The starting design was an 83-residue minibinder modelled against holo-[acyl-carrier-protein] synthase from the Terrabacteria group.

Starting design: GERRVIVKYGKKGILITVEGVPVSFSIPYTLSIEMLEKMLEHAYKMLKILKQYPENPNVKYYIEAVRTVIKELKKLLKKKKAQ

Target: MIKGIGIDIVEVNRIEQAISRRKKFTERIFTQVEREYCLSKRRPHLHFAVRFAAKEAALKALGTGMRGVKWTDFEVRRDKWGKPYLYLNGNAAAVARERGICDIFISLSFSRESAVASAIAVGTE

Folding the sequences together gives this model.
């Protein structure tokens, strides 16, 4: 059963500016796993941007806003084939369960300047 | 039905929502042709998935919203390619 959908776009420069202007921005938004992955890449801000877009799209699909939910409750991971997927933890997982959501499928794309992500929240019934 | 897809043309972009359904899409006017094409790819993929859930009570509204996103993206692409 489809519980919600979302698409979000994030400009890489916006993420770069936020990182430079705000102490601990990456720590507040991204998990340690995500930060280690992004910082290992040739263009870290691009990989941060697409993960932020994924979290924004997922939040739209969840339909509840950020009340009691942390950005780090959403973690973009990679499966054994390197495909990105979304792992929910903490209060975000609790909110998803309350809304009958068992999974949020994501898809990610980017260019030099921008990142786009889409999300589909599904429930079992 | 009673739920309508709402398109708002704001200062910085287009916002597409559905009344009473947790769905929203934002299309900035400043997107490059490449990014508009990538966003269009995401919209088509989403449409394909949605059509696999015909018994979902909101799926017709999700499909209409995504088709509206596709329409608006194509309009922006046409405009940018004409420049």
């Amino acid at each position: 059963m489809i519980k919600g959908i979302g698409i979000d776009i994030v400009e890489v420069n916006r993420i770069e500016q936020a990182i430079s202007r705000r102490k601990k921005f990456t720590e507040r938004i991204f998990t340690q796993v995500e930060r280690e992955y992004c910082l290992s890449k040739r263009r870290p801000h691009l990989h941060f941007a697409v993960r932020f877009a994924a979290k924004e799209a997922a939040l739209k699909a969840l339909g509840t806003g950020m009340r009691g939910v942390k950005w780090t409750d959403f973690e973009v991971r990679r499966d054994k084939w390197g495909k990105p997927y979304l792992y929910l933890n903490g209060n975000a997982a609790a909110v998803a369960r309350e809304r009958g959501i068992c999974d949020i499928f994501i898809s990610l794309s980017f260019s030099r300047e921008s990142a786009v992500a889409s999300a589909i929240a599904v429930g079992t019934e | 039905g009673e739920r309508r897809v709402i398109v708002k043309y704001g200062k910085k972009g287009i916002l597409i929502t559905v009344e009473g359904v947790p769905v929203s899409f934002s299309i900035p006017y400043t997107l490059s042709i490449e990014m508009l094409e990538k966003m269009l790819e995401h919209a088509y993929k989403m449409l394909k998935i949605l059509k696999q859930y015909p018994e979902n009570p909101n799926v017709k509204y999700y499909i209409e919203a995504v088709r509206t996103v596709i329409k608006e993206l194509k309009k922006l692409l046409k405009k940018k390619k004409a420049q």

The binder laid its first helix across the target's β-strands. Along that helix, M35, M39, M46, I49 and L50 covered a largely hydrophobic surface that included target I2, I5, I7, I9, V116 and I120, while binder H42 hydrogen-bonded to target S109 and S118. The binder's third strand ran beside target I5 and I7, and its Y53, N56, P57 and Y62 gathered around the target's N-terminus. All structures and binding effects described here came from computation, not from experiment.

## Mutant 1: S24D

S24D left computed binding about where it was, and the starting design remained the working design. In the binder's third strand, serine had only grazed target I5, G6, I7 and K60. Aspartate settled against K60, but small gains elsewhere came with the loss of the hydrogen bond from binder N56 to the target I2 backbone.

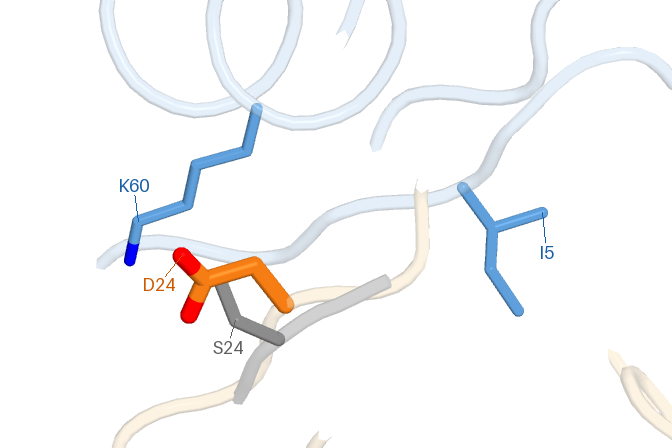
S24D, with the old side chain in gray, the new one in orange, and target I5 and K60 in blue. The close-ups each come from a single predicted structure, whose polar contacts are dashed; the text goes by what most predictions agree on, which may be fewer bonds.

## Mutant 2: M35H

M35H was a poorer predicted binder. Methionine in the first helix had rested against target S111, S114, A115 and V116. A rigid, polar ring may suit that patch less than a flexible chain, but the mutant could not be placed reliably, so its contacts were unknown.

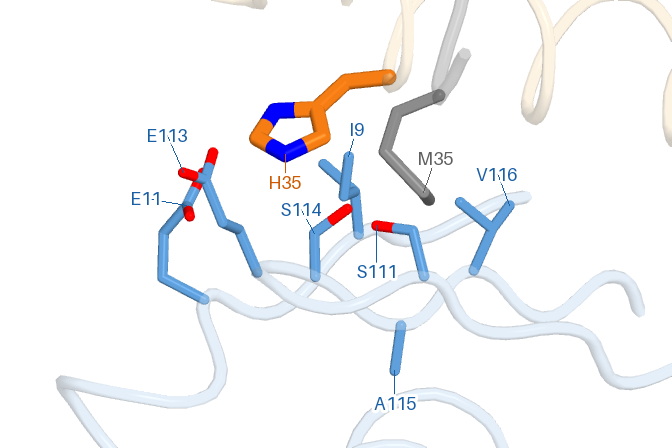
M35H near target S111, S114, A115 and V116.

## Mutant 3: I49V

Computed binding held roughly steady with I49V, which was not kept. Valine, though one carbon smaller, still reached target I120 from the first helix, suggesting that this position tolerated a little trimming.

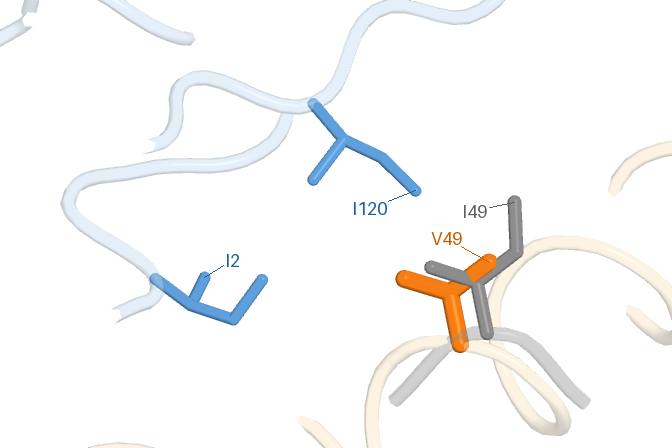
I49V with target I2 and I120.

## Mutant 4: M46Q

With M46Q, computed binding went down. This first-helix methionine had lain among target I5, I7 and I120. The mutant gave no dependable model of the complex, but a polar amide would probably find few hydrogen-bond partners among those isoleucines.

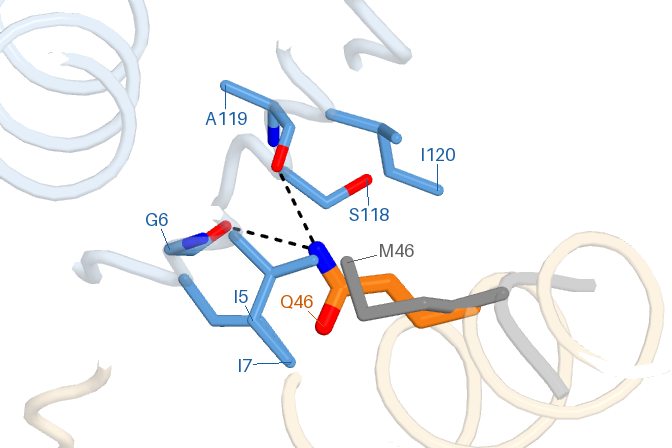
M46Q facing target I5, I7, S118 and I120.

## Mutant 5: V66F

V66F made a poorer predicted binder. Valine, in the second helix, had only brushed target I5. A bulky ring may have crowded the interface or the binder's own core, although the mutant's placement was too uncertain to tell.

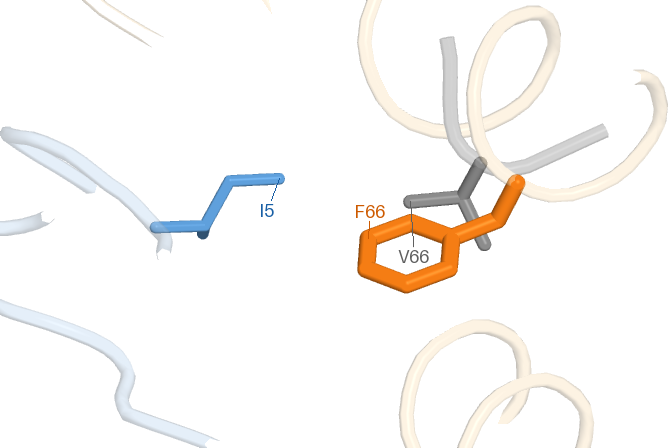
V66F beside target I5.

## Mutant 6: N56D

Computed binding went up with N56D, and this mutant became the working design. The loop residue kept its contact with target M1 and its hydrogen bond to the I2 backbone, though it no longer leaned on I2. Its new negative charge may have suited the target's nearby amino terminus. Elsewhere, binder P22 gained a backbone hydrogen bond with target I5 and binder M46 reached target S118, while binder Y62 lost its bond to the target K3 backbone.

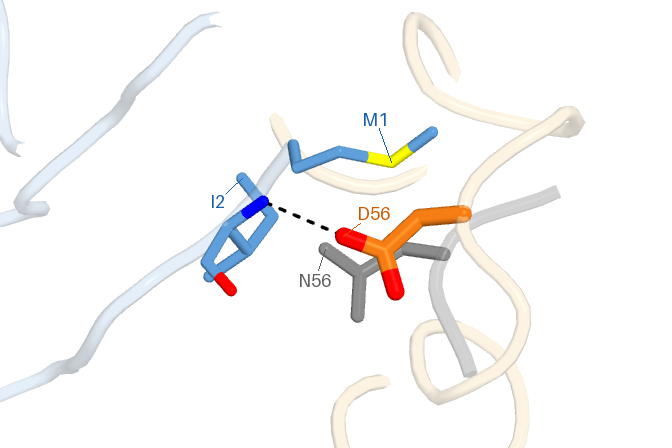
N56D next to target M1 and I2.

## Mutant 7: D56E

D56E was a far poorer predicted binder. Glutamate still touched target M1 but lost the hydrogen bond to the I2 backbone, and the backbone bond between binder P22 and target I5 also disappeared. Since the charge was unchanged, the extra length was the likely problem.

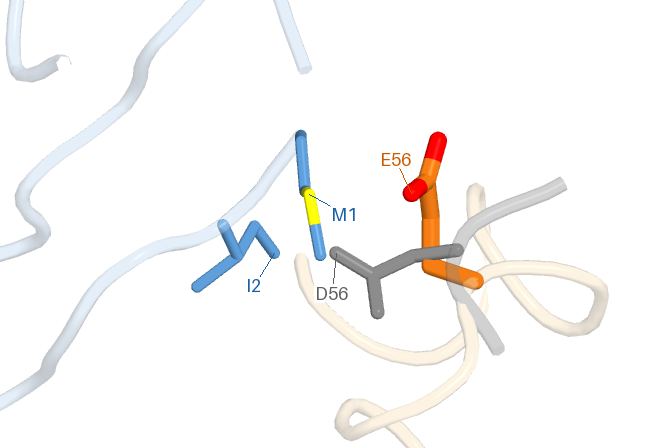
D56E with target M1 and I2.

## Mutant 8: H42N

H42N sent computed binding down. From the middle of the first helix, histidine had fitted against target S107, L108, V116, A117 and S118, hydrogen-bonding to S109 and S118. Asparagine bonded to S107 and S118 but gave up S109 and the broad contact of the ring, so polar bonds alone seemed insufficient here.

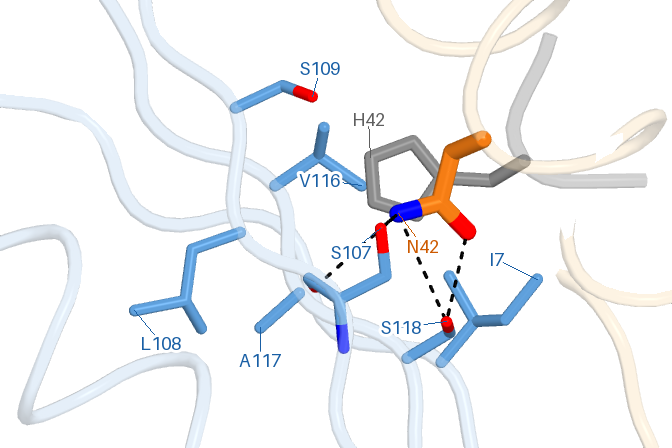
H42N among target S107, S109, V116 and S118.

## Mutant 9: S24D

Made in the design carrying N56D, S24D gave a better predicted binder and was carried forward. Aspartate again turned serine's glancing contact with target K60 into a firmer one, and this time its backbone also hydrogen-bonded to that of target I5. Binder P22 reached target K3, and binder Y62 bonded to the target I2 backbone. The same replacement had been neutral earlier, so N56D may have positioned the strand to benefit from it.

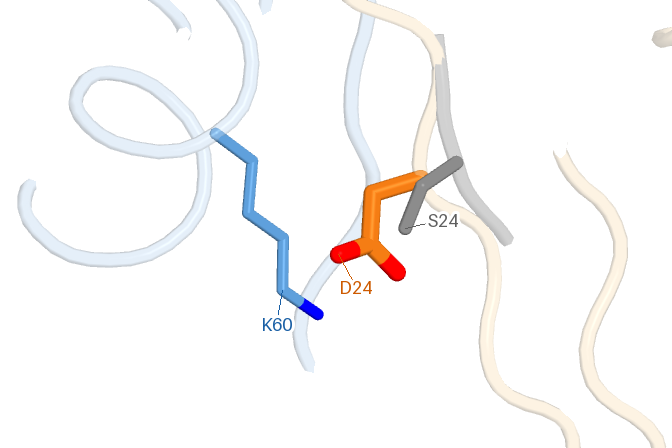
S24D beside target K60.

## Mutant 10: P22A

Computed binding fell with P22A. In the loop before the third strand, proline had touched target K3, G4 and G63. Alanine preserved the backbone hydrogen bond with target I5 but none of those contacts, which probably accounted for the decline.

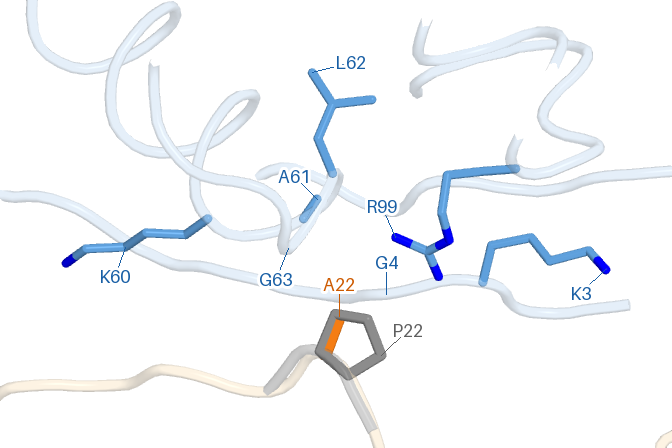
P22A near target K3, G4 and G63.

## Mutant 11: L15Q

L15Q made no appreciable difference to computed binding and was not retained. Neither leucine nor glutamine at this second-strand position made lasting contact with the target.

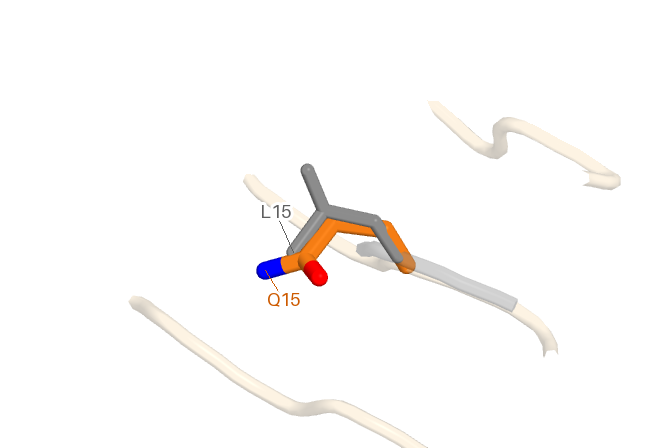
L15Q, with no target residue close enough to be drawn.

## Mutant 12: F25Y

Computed binding dropped sharply with F25Y. Either ring reached from the third strand to target I5 and I7, but tyrosine brought a hydroxyl to this nonpolar site. Accommodating it may have shifted the binder, since its P22, K45 and M46 lost their contacts with target G63, S107 and I7, respectively.

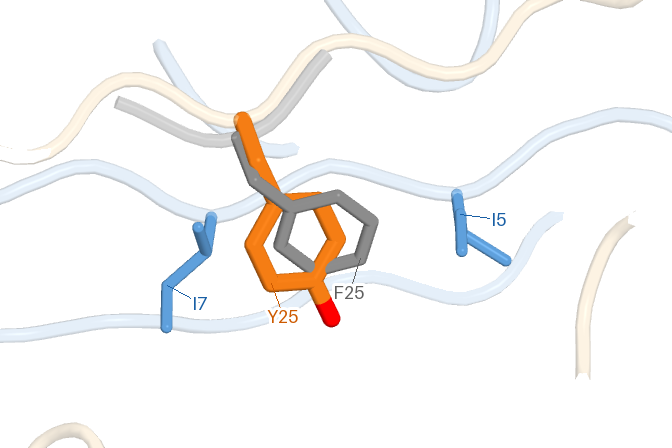
F25Y against target I5 and I7.

## Mutant 13: P22F

The P22F mutant was a poorer predicted binder. Phenylalanine kept the backbone bond with target I5 and the contact with G63, but traded target K3 and G4 for R99. The new contact apparently did not make up for leaving the target's N-terminal strand.

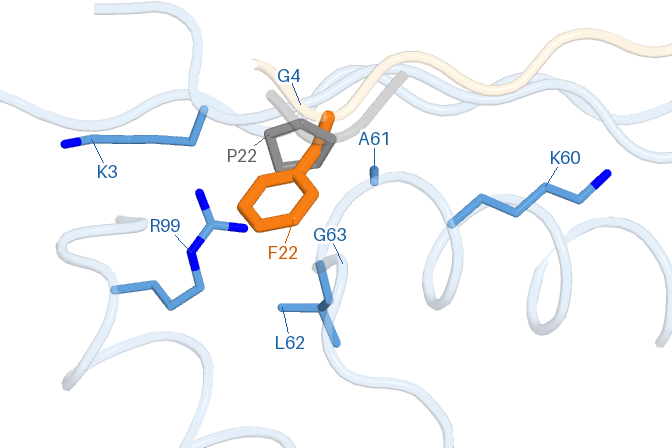
P22F with target K3, G4, G63 and R99.

## Mutant 14: P22N

P22N was about as good a predicted binder as the working design, which kept its proline. Asparagine let go of target K3 and G63 but held G4 and the backbone bond with I5, while binder P28 gained contact with target I9. Alanine and phenylalanine had both lost G4, hinting that this contact mattered.

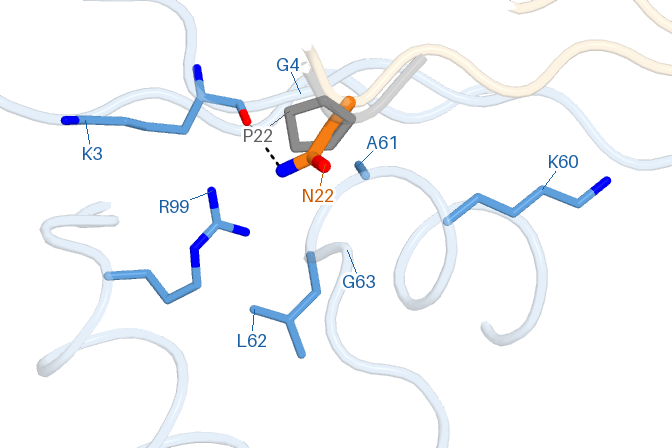
P22N near target K3, G4 and G63.

## Mutant 15: M39W

With M39W, computed binding went down steeply. Tryptophan met target I7 and I9 from the first helix, as methionine had. However, binder P22 lost target K3 and G4 along with its backbone bond to I5, suggesting that the large ring pushed the binder out of position.

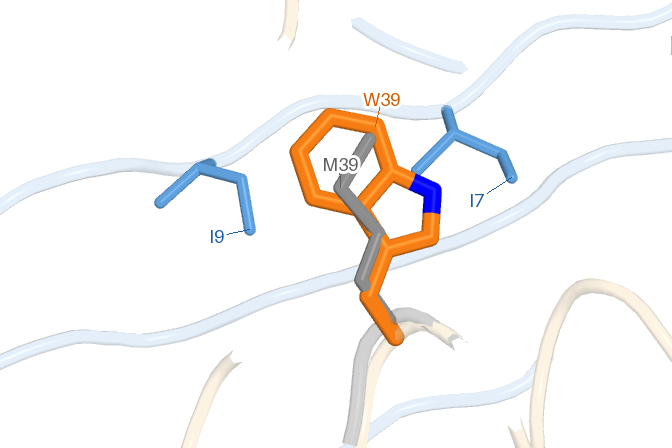
M39W over target I7 and I9.

## Mutant 16: D56E

Repeated with S24D present, D56E again gave a much poorer predicted binder. Glutamate kept contact with target M1 and lost the bond to the I2 backbone. Binder D24 also lost its backbone bond with target I5, so in both backgrounds the longer side chain appeared to disturb pairing with the target's strand.

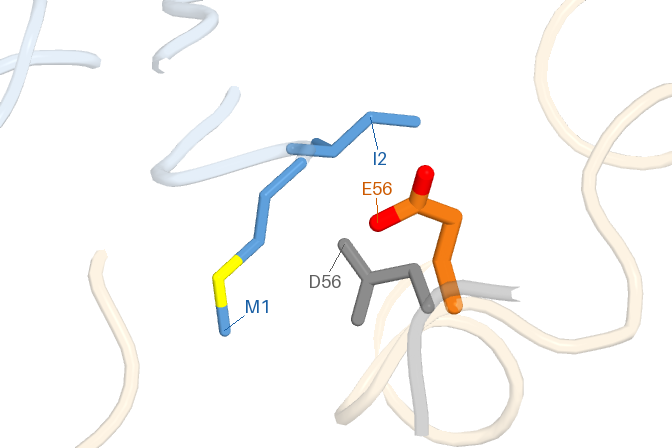
D56E beside target M1 and I2.

## Mutant 17: F25L

Computed binding rose sharply with F25L, which joined the working design. Leucine retained target I5 and I7 and added G6 between them. Binder P28, I49 and Y53 gained contacts with target I9, F105 and M1, respectively, although binder L31 left target I9. A smaller, still nonpolar side chain may have let the surfaces settle closer, which would also fit the poor result with tyrosine.

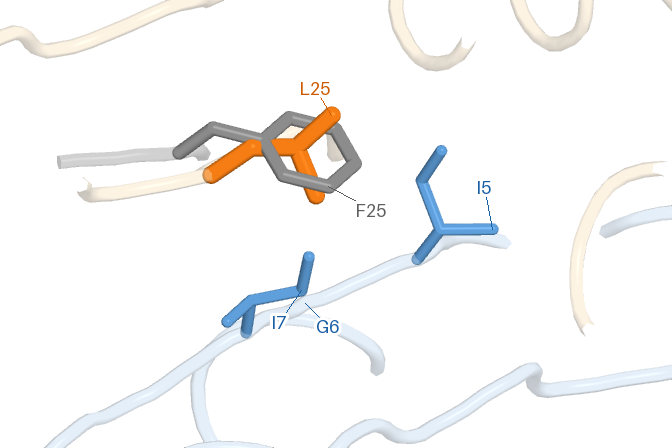
F25L against target I5, G6 and I7.

## Mutant 18: H42F

H42F produced a far poorer predicted binder. Phenylalanine covered much of the same surface, including target S107, L108, S109, V116 and A117, but lost contact with S118 and could not hydrogen-bond to the serines. Together with H42N, this suggested that the site needed both a ring and polar atoms.

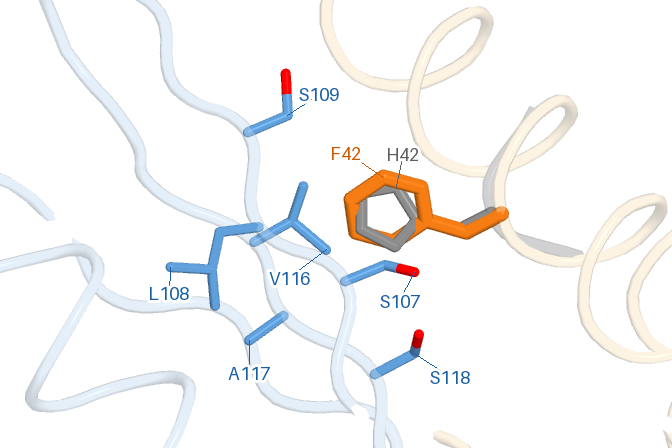
H42F among target S107, S109, V116 and S118.

## Mutant 19: M35R

Computed binding went down a long way with M35R. Methionine had touched target S111, S114 and V116. Arginine left S111 and V116, touched target I9, hydrogen-bonded to S114 and formed salt bridges with target E11 and E113. Meanwhile, binder D24 lost its salt bridge with target K60, and binder K38 and M46 parted from target F110 and I7, respectively. The new charge pairs apparently could not repay the loss of fit.

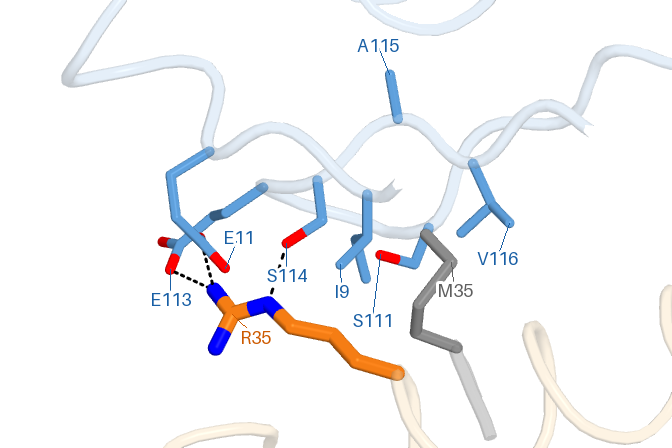
M35R with target I9, E11, E113, S114 and V116.

## The final design

The best design was mutant 17, carrying S24D/F25L/N56D. It was a far better predicted binder than the starting design, and its interface was modelled with confidence.

Final design: GERRVIVKYGKKGILITVEGVPVDLSIPYTLSIEMLEKMLEHAYKMLKILKQYPEDPNVKYYIEAVRTVIKELKKLLKKKKAQ

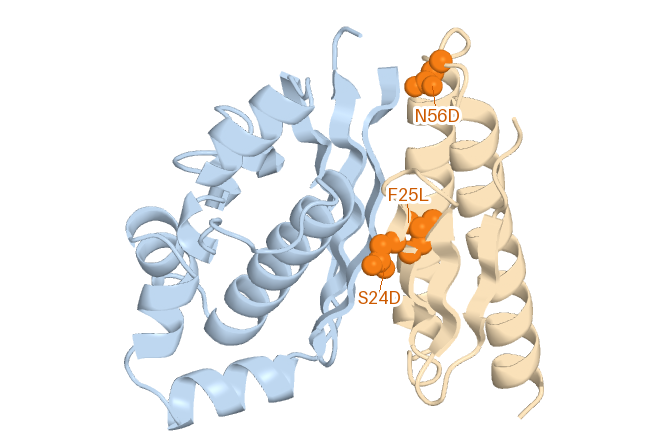
The final complex, with the target in pale blue, the binder in pale orange and the S24D/F25L/N56D side chains as orange spheres.

## What the target wants

The predictions favored a binder that paired a strand with the target's N-terminal strand and laid a helix across the neighbouring sheet. Binder P22 and D24 made backbone bonds to target I5, and D24 and S26 extended the bonding to the target I7 backbone. Position 22 did best with proline or asparagine, and worse with alanine or phenylalanine. Position 24 favored aspartate near target K60 once binder D56 was present. At position 25, leucine was strongly preferred over phenylalanine, with tyrosine the one to avoid.

On the binder's helix, the predictions favored flexible, nonpolar methionines at 35, 39 and 46, over target I5, I7, I9, V116 and I120. Histidine or arginine at 35, tryptophan at 39 and glutamine at 46 all lowered computed binding, whereas position 49 accepted isoleucine or valine. Position 42 called for histidine, whose ring both covered the surface and bonded to target S109 and S118. At the target's N-terminus, the predictions favored a short acidic residue at binder position 56 that could bond to the target I2 backbone: aspartate, and not the longer glutamate.